A binder for this DinB family protein from Chitinophagaceae faces a surface of helices and loops where oily and aromatic side chains lie among histidines and charged groups. It has to cover the nonpolar patches without stranding polar groups away from water. All structures and binding effects described here are computed, and none has been measured.

Target sequence: MDHANKRTFLLGQFVPLLQQIPSDTLPHWGKMTLQQMTEHFSDYVRLAAGKIVPKEMVTPPSQLPQMLAFLESEKPFRENTPNPLMPEVPAPVRNRSIAEAFAELQGALDQFDATFAANPHLTTLNPFFGDLNFQQNVQLLYKHATHHLRQFGVTIG

Starting design, a 65-residue minibinder with three helices: DEEDEERVRELISEIRQFNSPSAEIMLDMFGEVFSSNESFTIEDRIEFLKRMLRVLEHERERERQ

Predicted structure:
Amino acid sequence: MDHANKRTFLLGQFVPLLQQIPSDTLPHWGKMTLQQMTEHFSDYVRLAAGKIVPKEMVTPPSQLPQMLAFLESEKPFRENTPNPLMPEVPAPVRNRSIAEAFAELQGALDQFDATFAANPHLTTLNPFFGDLNFQQNVQLLYKHATHHLRQFGVTIG
Amino acid sequence: DEEDEERVRELISEIRQFNSPSAEIMLDMFGEVFSSNESFTIEDRIEFLKRMLRVLEHERERERQ
């Protein structure tokens, strides 16, 4: 799928697919509820849009080319990897309902698109991948979207 | 090495104690990237986690100002 189709998926198809998942569906891995995941994803979108601005890079400069190679590839994030069995407490929900969480996510996606439409040469800082342009941010968000859809039993493609 | 794996778990626990959206995003991305790319060693994972902790400590200090 090319970047234009990935953008169209994120803006027009992703939230509708999430809305079709029963709200009490258990994730296939991890501990987030569907609402917690939806709100978590909104934060990824805000990071991509430059609304959450990291101050520093985490990735050492020598490893950045390797990180970018993974980003640019069509390799998915690995699911059900040997994840630590350690207890993990997801962030508490911030919306009164899952419907409000979906509306928040759709709004964040629309704002992400509008931000780059207004300034097509903009880059936004990701602490792992560096300064990313629109196409790179779409690619990363698409990897996350398909990863989390699989987490809740939805496979696309 | 088991001592290195324990160190990884300790660092993850320290990062989670910030209980912030930044820490959650960084840990989620860390897990996804390192589980998806086998070329990173245990030493690389420890270095990434130490840098994540330092970034979060700096963010907390700036927020106090």

Every mutation is in the binder, and each variant is built on and compared with the best design so far.

## Variant 1

What does R9G, in helix 1, do to the design?

Prediction: Modelled binding is about the same, and the starting design stays. Neither arginine nor glycine holds a steady contact with the target here, which may explain why the side chain can be spared.

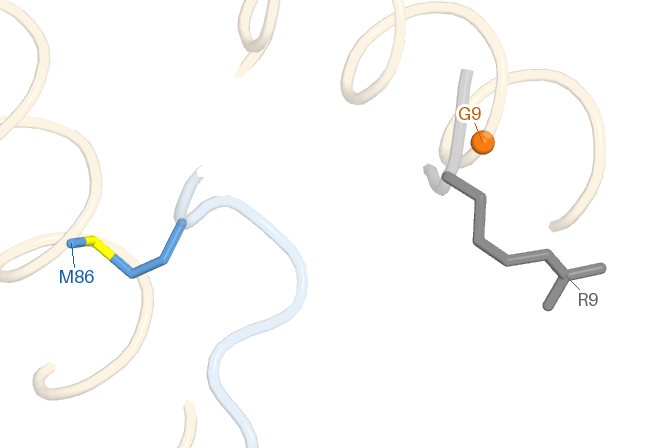
R9G is shown with the target's Met86, with the old side chain in gray, the new in orange and target residues in blue. Dashes in these pictures mark polar contacts in a single prediction; the text counts only contacts that most of the models share.

## Variant 2

How does F48N, in helix 3, fare?

Prediction: It ties in silico and is not kept. The binder's Phe48 lies against the target's Val58, Thr59, Pro60, Gln63 and Phe128. The smaller, polar asparagine still touches Phe128 and hydrogen-bonds to Gln63, perhaps offsetting the lost nonpolar surface.

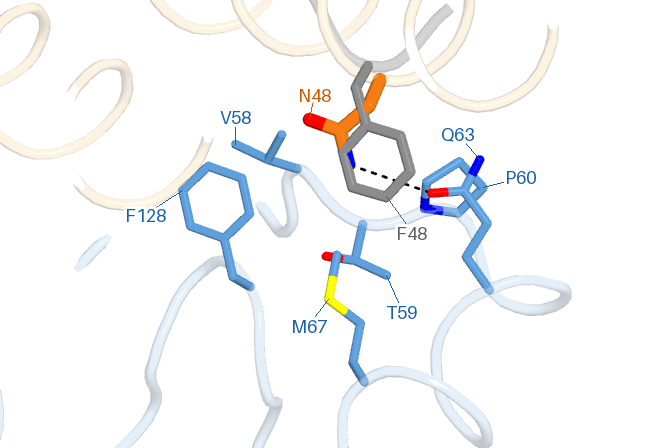
F48N is shown with the target's Val58, Thr59, Pro60, Gln63 and Phe128.

## Variant 3

What follows from D44E+R62L, both in helix 3?

Prediction: The modelled interaction barely changes, so neither is adopted. Binder position 44 trades a hydrogen bond to the target's Gln63 for simple contact. Leu62 still touches the target's Lys55 but cannot form arginine's salt bridge to Glu56. Those polar links appear dispensable, though opposing effects could cancel.

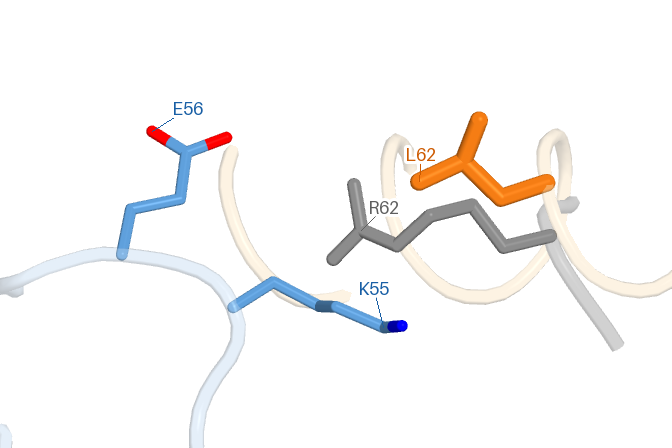
R62L is shown with the target's Lys55 and Glu56.

## Variant 4

What is the effect of M26L+D28E, in helix 2?

Prediction: The pair comes out far ahead in the prediction, and both are carried forward. The binder's Met26 touches the target's Val58 and Phe128, whereas Leu26 settles against Pro127. Glu28 stays beside the target's His40 but lacks aspartate's hydrogen bonds to His40 and Tyr44. Leucine may fit the nonpolar loop better, but this variant cannot divide the credit.

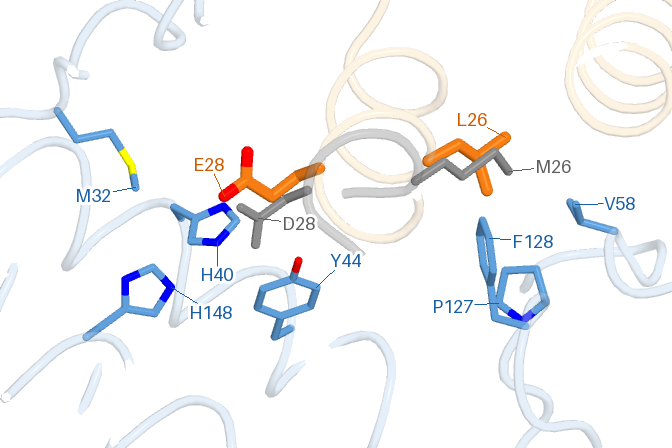
M26L+D28E is shown with the target's His40, Tyr44, Val58, Pro127 and Phe128.

## Variant 5

How does the design respond to M29F, in helix 2?

Prediction: Computed binding holds level, and methionine stays. The binder's Met29 rests on the target's Tyr44 and Phe128, and the ring also reaches Leu47, Phe129, Leu140 and His144. There seems to be room for an aromatic group, yet the wider contact brings no predicted gain.

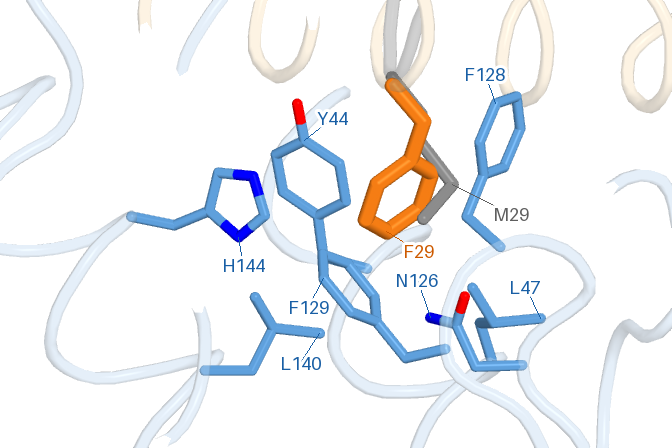
M29F is shown with the target's Tyr44, Leu47, Phe128, Phe129, Leu140 and His144.

## Variant 6

Where does R51K+V55I, in helix 3, leave the design?

Prediction: It falls far behind in silico and is dropped. The binder's Arg51 hydrogen-bonds to the backbone of the target's Val58 and touches Pro60. Lysine gives up both, lying along Glu56, Met57 and Val58 with a salt bridge to Glu56. Ile55, like valine, touches the target's Glu56. The binder's Arg62 also ends up near the target's like-charged Lys55, and helix 1 loses contacts with Leu85. Either mutation could be responsible.

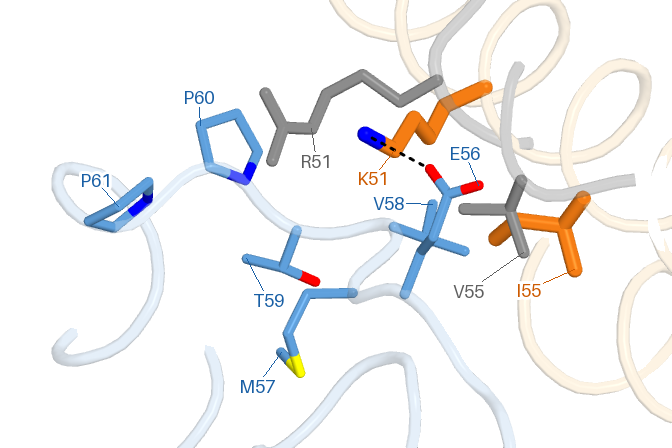
R51K+V55I is shown with the target's Glu56, Met57, Val58 and Pro60.

## Variant 7

What happens with L26Q, in helix 2?

Prediction: The modelled interaction gets weaker, so leucine stays. Glutamine touches the target's Phe128 in place of Pro127, and helix 1 shifts along Leu85. A polar amide is probably a poor partner for these nonpolar rings.

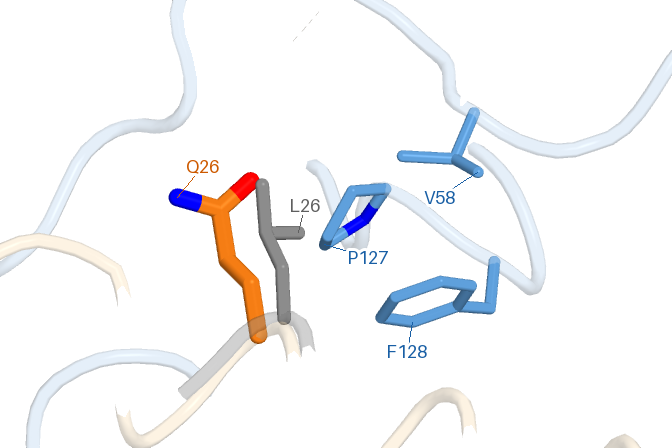
L26Q is shown with the target's Val58, Pro127 and Phe128.

## Variant 8

How does L26F fare at the same position?

Prediction: It is computed to be strongly unfavorable and is set aside. Phenylalanine touches the target's Pro127 as leucine does, but the binder's Glu5, Val8 and Arg9 leave the target's Leu85. The bulky ring may alter how the binder sits, suggesting that shape matters here as well as oiliness.

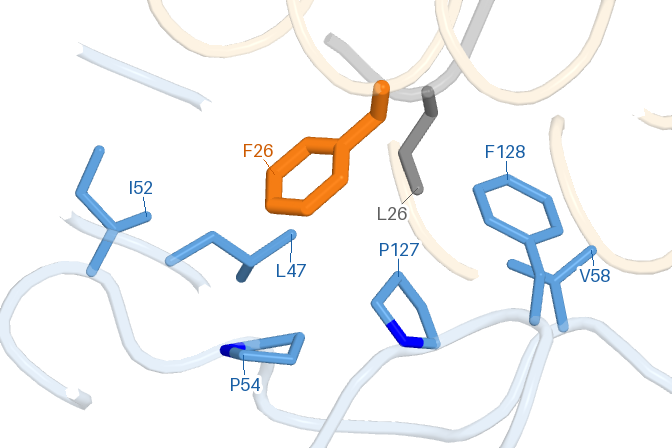
L26F is shown with the target's Leu47, Ile52, Pro54, Val58, Pro127 and Phe128.

## Variant 9

What does I12R do in helix 1?

Prediction: It is predicted to diminish binding and is not kept. The binder's Ile12 meets the target's Met86. Arginine lies against Leu85 instead, which the binder's Glu5, Val8 and Arg9 no longer reach. A long, charged side chain plausibly suits this oily spot less well.

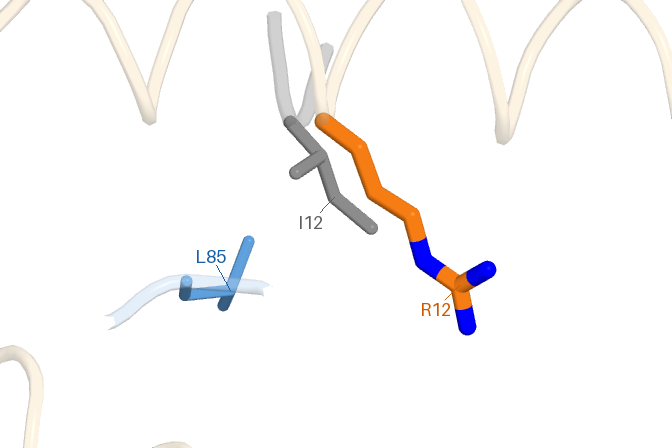
I12R is shown with the target's Leu85, with the old binder laid onto the new pose.

## Variant 10

What comes of E5D, also in helix 1?

Prediction: It outperforms in silico and joins the best design so far. Both acids touch the target's Leu85. In helix 2, Ile25 gains contact with the target's Leu47, and Met29 with Phe129. The shorter side chain may allow a small adjustment, but its own contacts do not explain the gain.

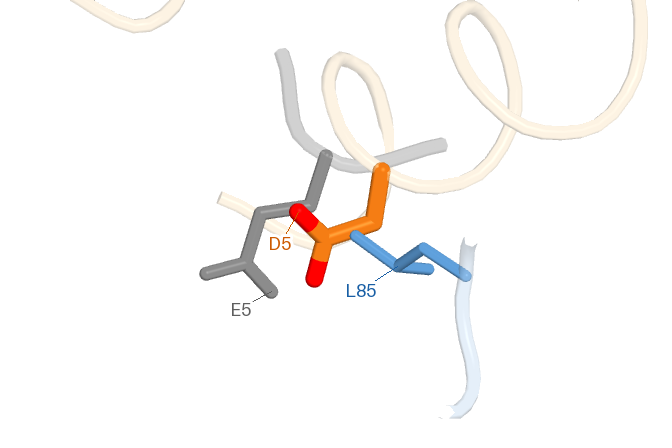
E5D is shown with the target's Leu85.

## Variant 11

What happens when E28D restores the starting residue in helix 2?

Prediction: There is no real change in computed binding, and glutamate stays. Here Glu28 touches the target's His40 and Tyr44, while aspartate hydrogen-bonds to both. Since either acid serves, the large predicted gain from M26L+D28E probably owes most to leucine.

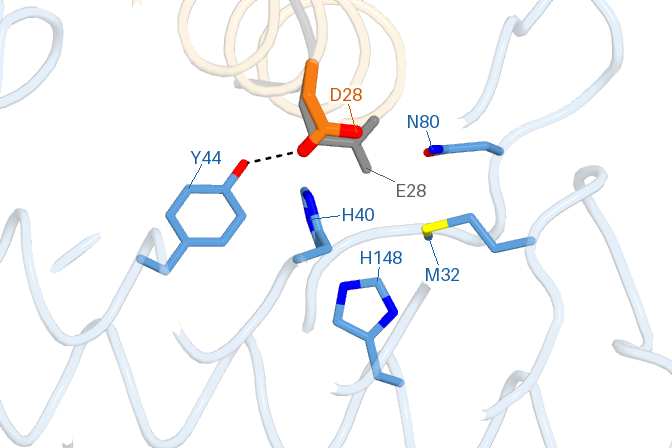
E28D is shown with the target's His40, Tyr44, Asn80 and His148.

## Variant 12

How does E32H+E47L, in helices 2 and 3, compare?

Prediction: The pair comes out behind in the prediction and is discarded. The binder's Glu32 hydrogen-bonds to the target's Tyr44 and His144 and touches Phe77. Histidine loses both bonds and sits against Phe77 and His147. The binder's Leu47 rests on the target's Pro60, which glutamate only grazes. Neither mutation can be singled out.

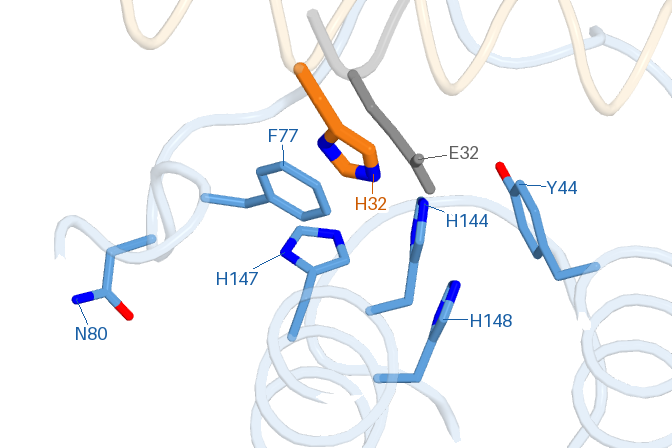
E32H is shown with the target's Tyr44, Phe77, His144 and His147.

## Variant 13

What about E32L on its own?

Prediction: It is predicted to boost binding and is carried forward. Leucine also gives up glutamate's hydrogen bonds, but nestles against the target's Phe77, His144 and His147. The binder's Ile25 and Met29 gain backbone hydrogen bonds to the target's Tyr44. Covering these rings with a nonpolar group may cost less than burying a charge. Loss of glutamate's bonds therefore seems unlikely to explain the previous result by itself.

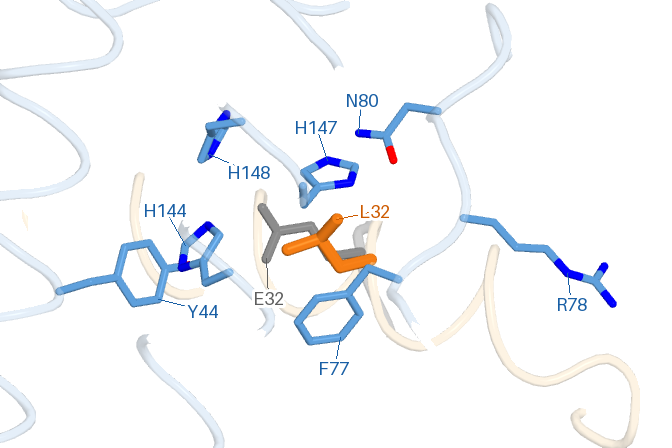
E32L is shown with the target's Tyr44, Phe77, His144 and His147.

## Variant 14

What is the effect of H58R, in helix 3?

Prediction: The variant underperforms in silico, so histidine stays. The binder's His58 hydrogen-bonds to the target's Glu56, and arginine makes this a salt bridge. Meanwhile the binder's Phe48 leaves the target's Val58 and gains Gln63. The charge pair may not repay that shift or the cost of shedding water.

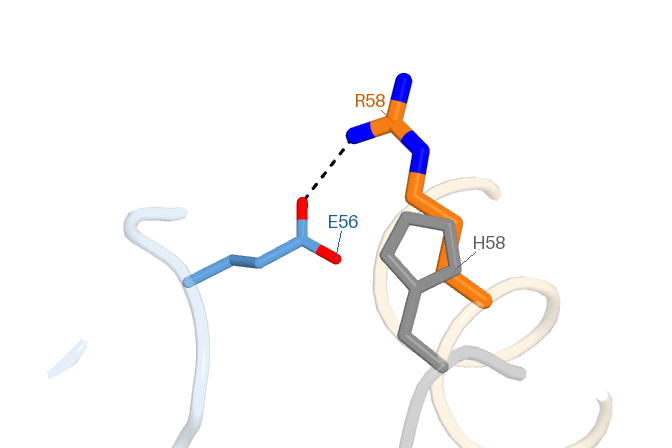
H58R is shown with the target's Glu56.

## Variant 15

How does F48H+R62Y, in helix 3, turn out?

Prediction: Modelled binding weakens, and neither is retained. The binder's His48 keeps phenylalanine's partners, adding the target's Met67 and a hydrogen bond to Thr59. Tyr62 touches the target's Lys55 without arginine's salt bridge to Glu56, and the binder's Met29 loses its backbone bond to the target's Tyr44. Earlier variants tolerate a polar residue at 48 and loss of that bridge, so the cause is unclear.

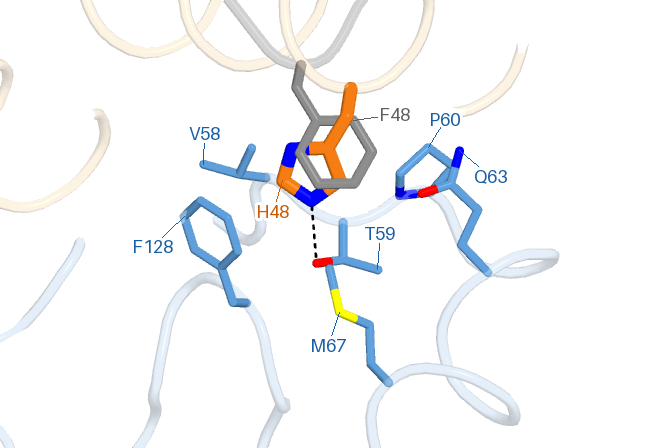
F48H is shown with the target's Val58, Thr59, Pro60, Met67 and Phe128.

## Variant 16

What does E38A+R51P do, in the loop after helix 2 and in helix 3?

Prediction: The combination is computed to be unfavorable and is left out. Alanine removes the salt bridge from the binder's Glu38 to the target's Arg78. Pro51 keeps arginine's contact with the target's Val58 but loses Pro60. Lacking a backbone NH, proline may also strain the helix, though the two effects cannot be separated.

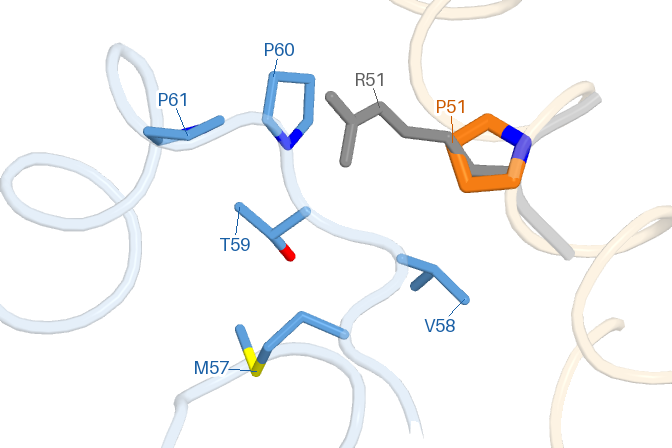
R51P is shown with the target's Met57, Val58, Thr59 and Pro60.

## Variant 17

How does M29I, in helix 2, fare?

Prediction: The modelled interaction gets much weaker, and methionine stays. Isoleucine still touches the target's Tyr44 and Phe128 and adds His144, but the backbone hydrogen bond to Tyr44 disappears. The binder's Ile12 also slides from the target's Met86 to Leu85. Since phenylalanine is tolerated, the trouble may be isoleucine's branch next to the backbone rather than its size.

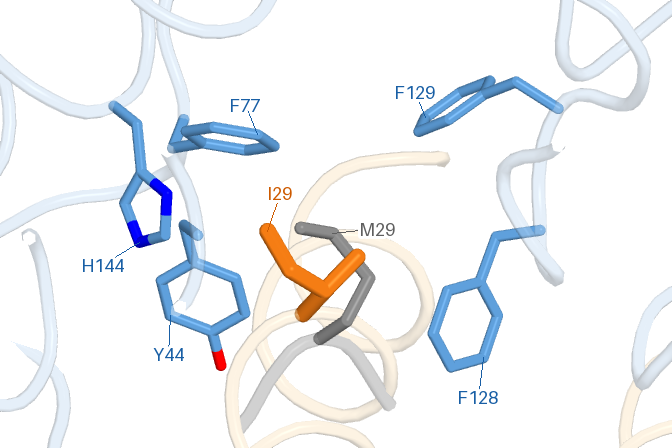
M29I is shown with the target's Tyr44, Phe77, Phe128, Phe129 and His144.

## The resulting design

The best design overall carries E5D+M26L+D28E+E32L. It comes out far ahead of the start in the prediction, and its interface is modelled with confidence.

Final sequence: DEEDDERVRELISEIRQFNSPSAEILLEMFGLVFSSNESFTIEDRIEFLKRMLRVLEHERERERQ

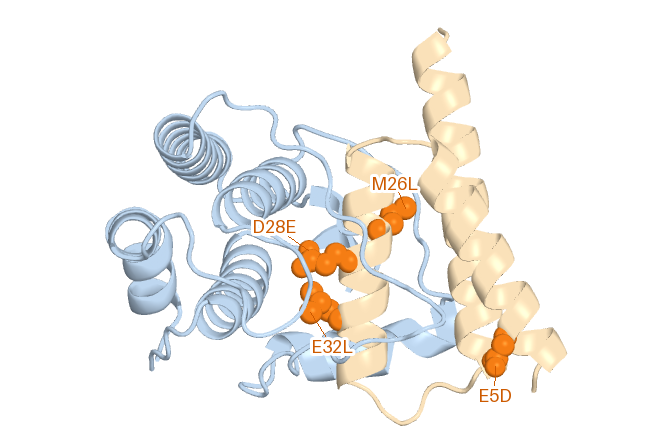
The final complex is shown with the target in pale blue, the binder in pale orange and side chains that differ from the start as orange spheres.

## What this target wants

The predictions favor an interface centred on helix 2, with nonpolar side chains of the right shape. Leucine suits binder position 26, against the target's Pro54, Pro127 and Phe128, and position 32, against Phe77, His144 and His147. Position 29 accepts methionine or phenylalanine beside the target's Tyr44 and Phe128. Either acid serves at 28, near the target's His40.

In helix 1, the predictions favor aspartate over glutamate at 5 and isoleucine over arginine at 12, along the target's Leu85 and Met86. Helix 3 follows the target's loop from Lys55 to Pro60, and position 48 tolerates phenylalanine or asparagine. The binder's Glu38, Arg51 and Val55 are reasonable to keep, although they are tested only in pairs.

The computed results argue against glutamine or phenylalanine at binder position 26, isoleucine at 29, and arginine at 12 or 58. An extra salt bridge or a broader contact does not by itself improve predicted binding.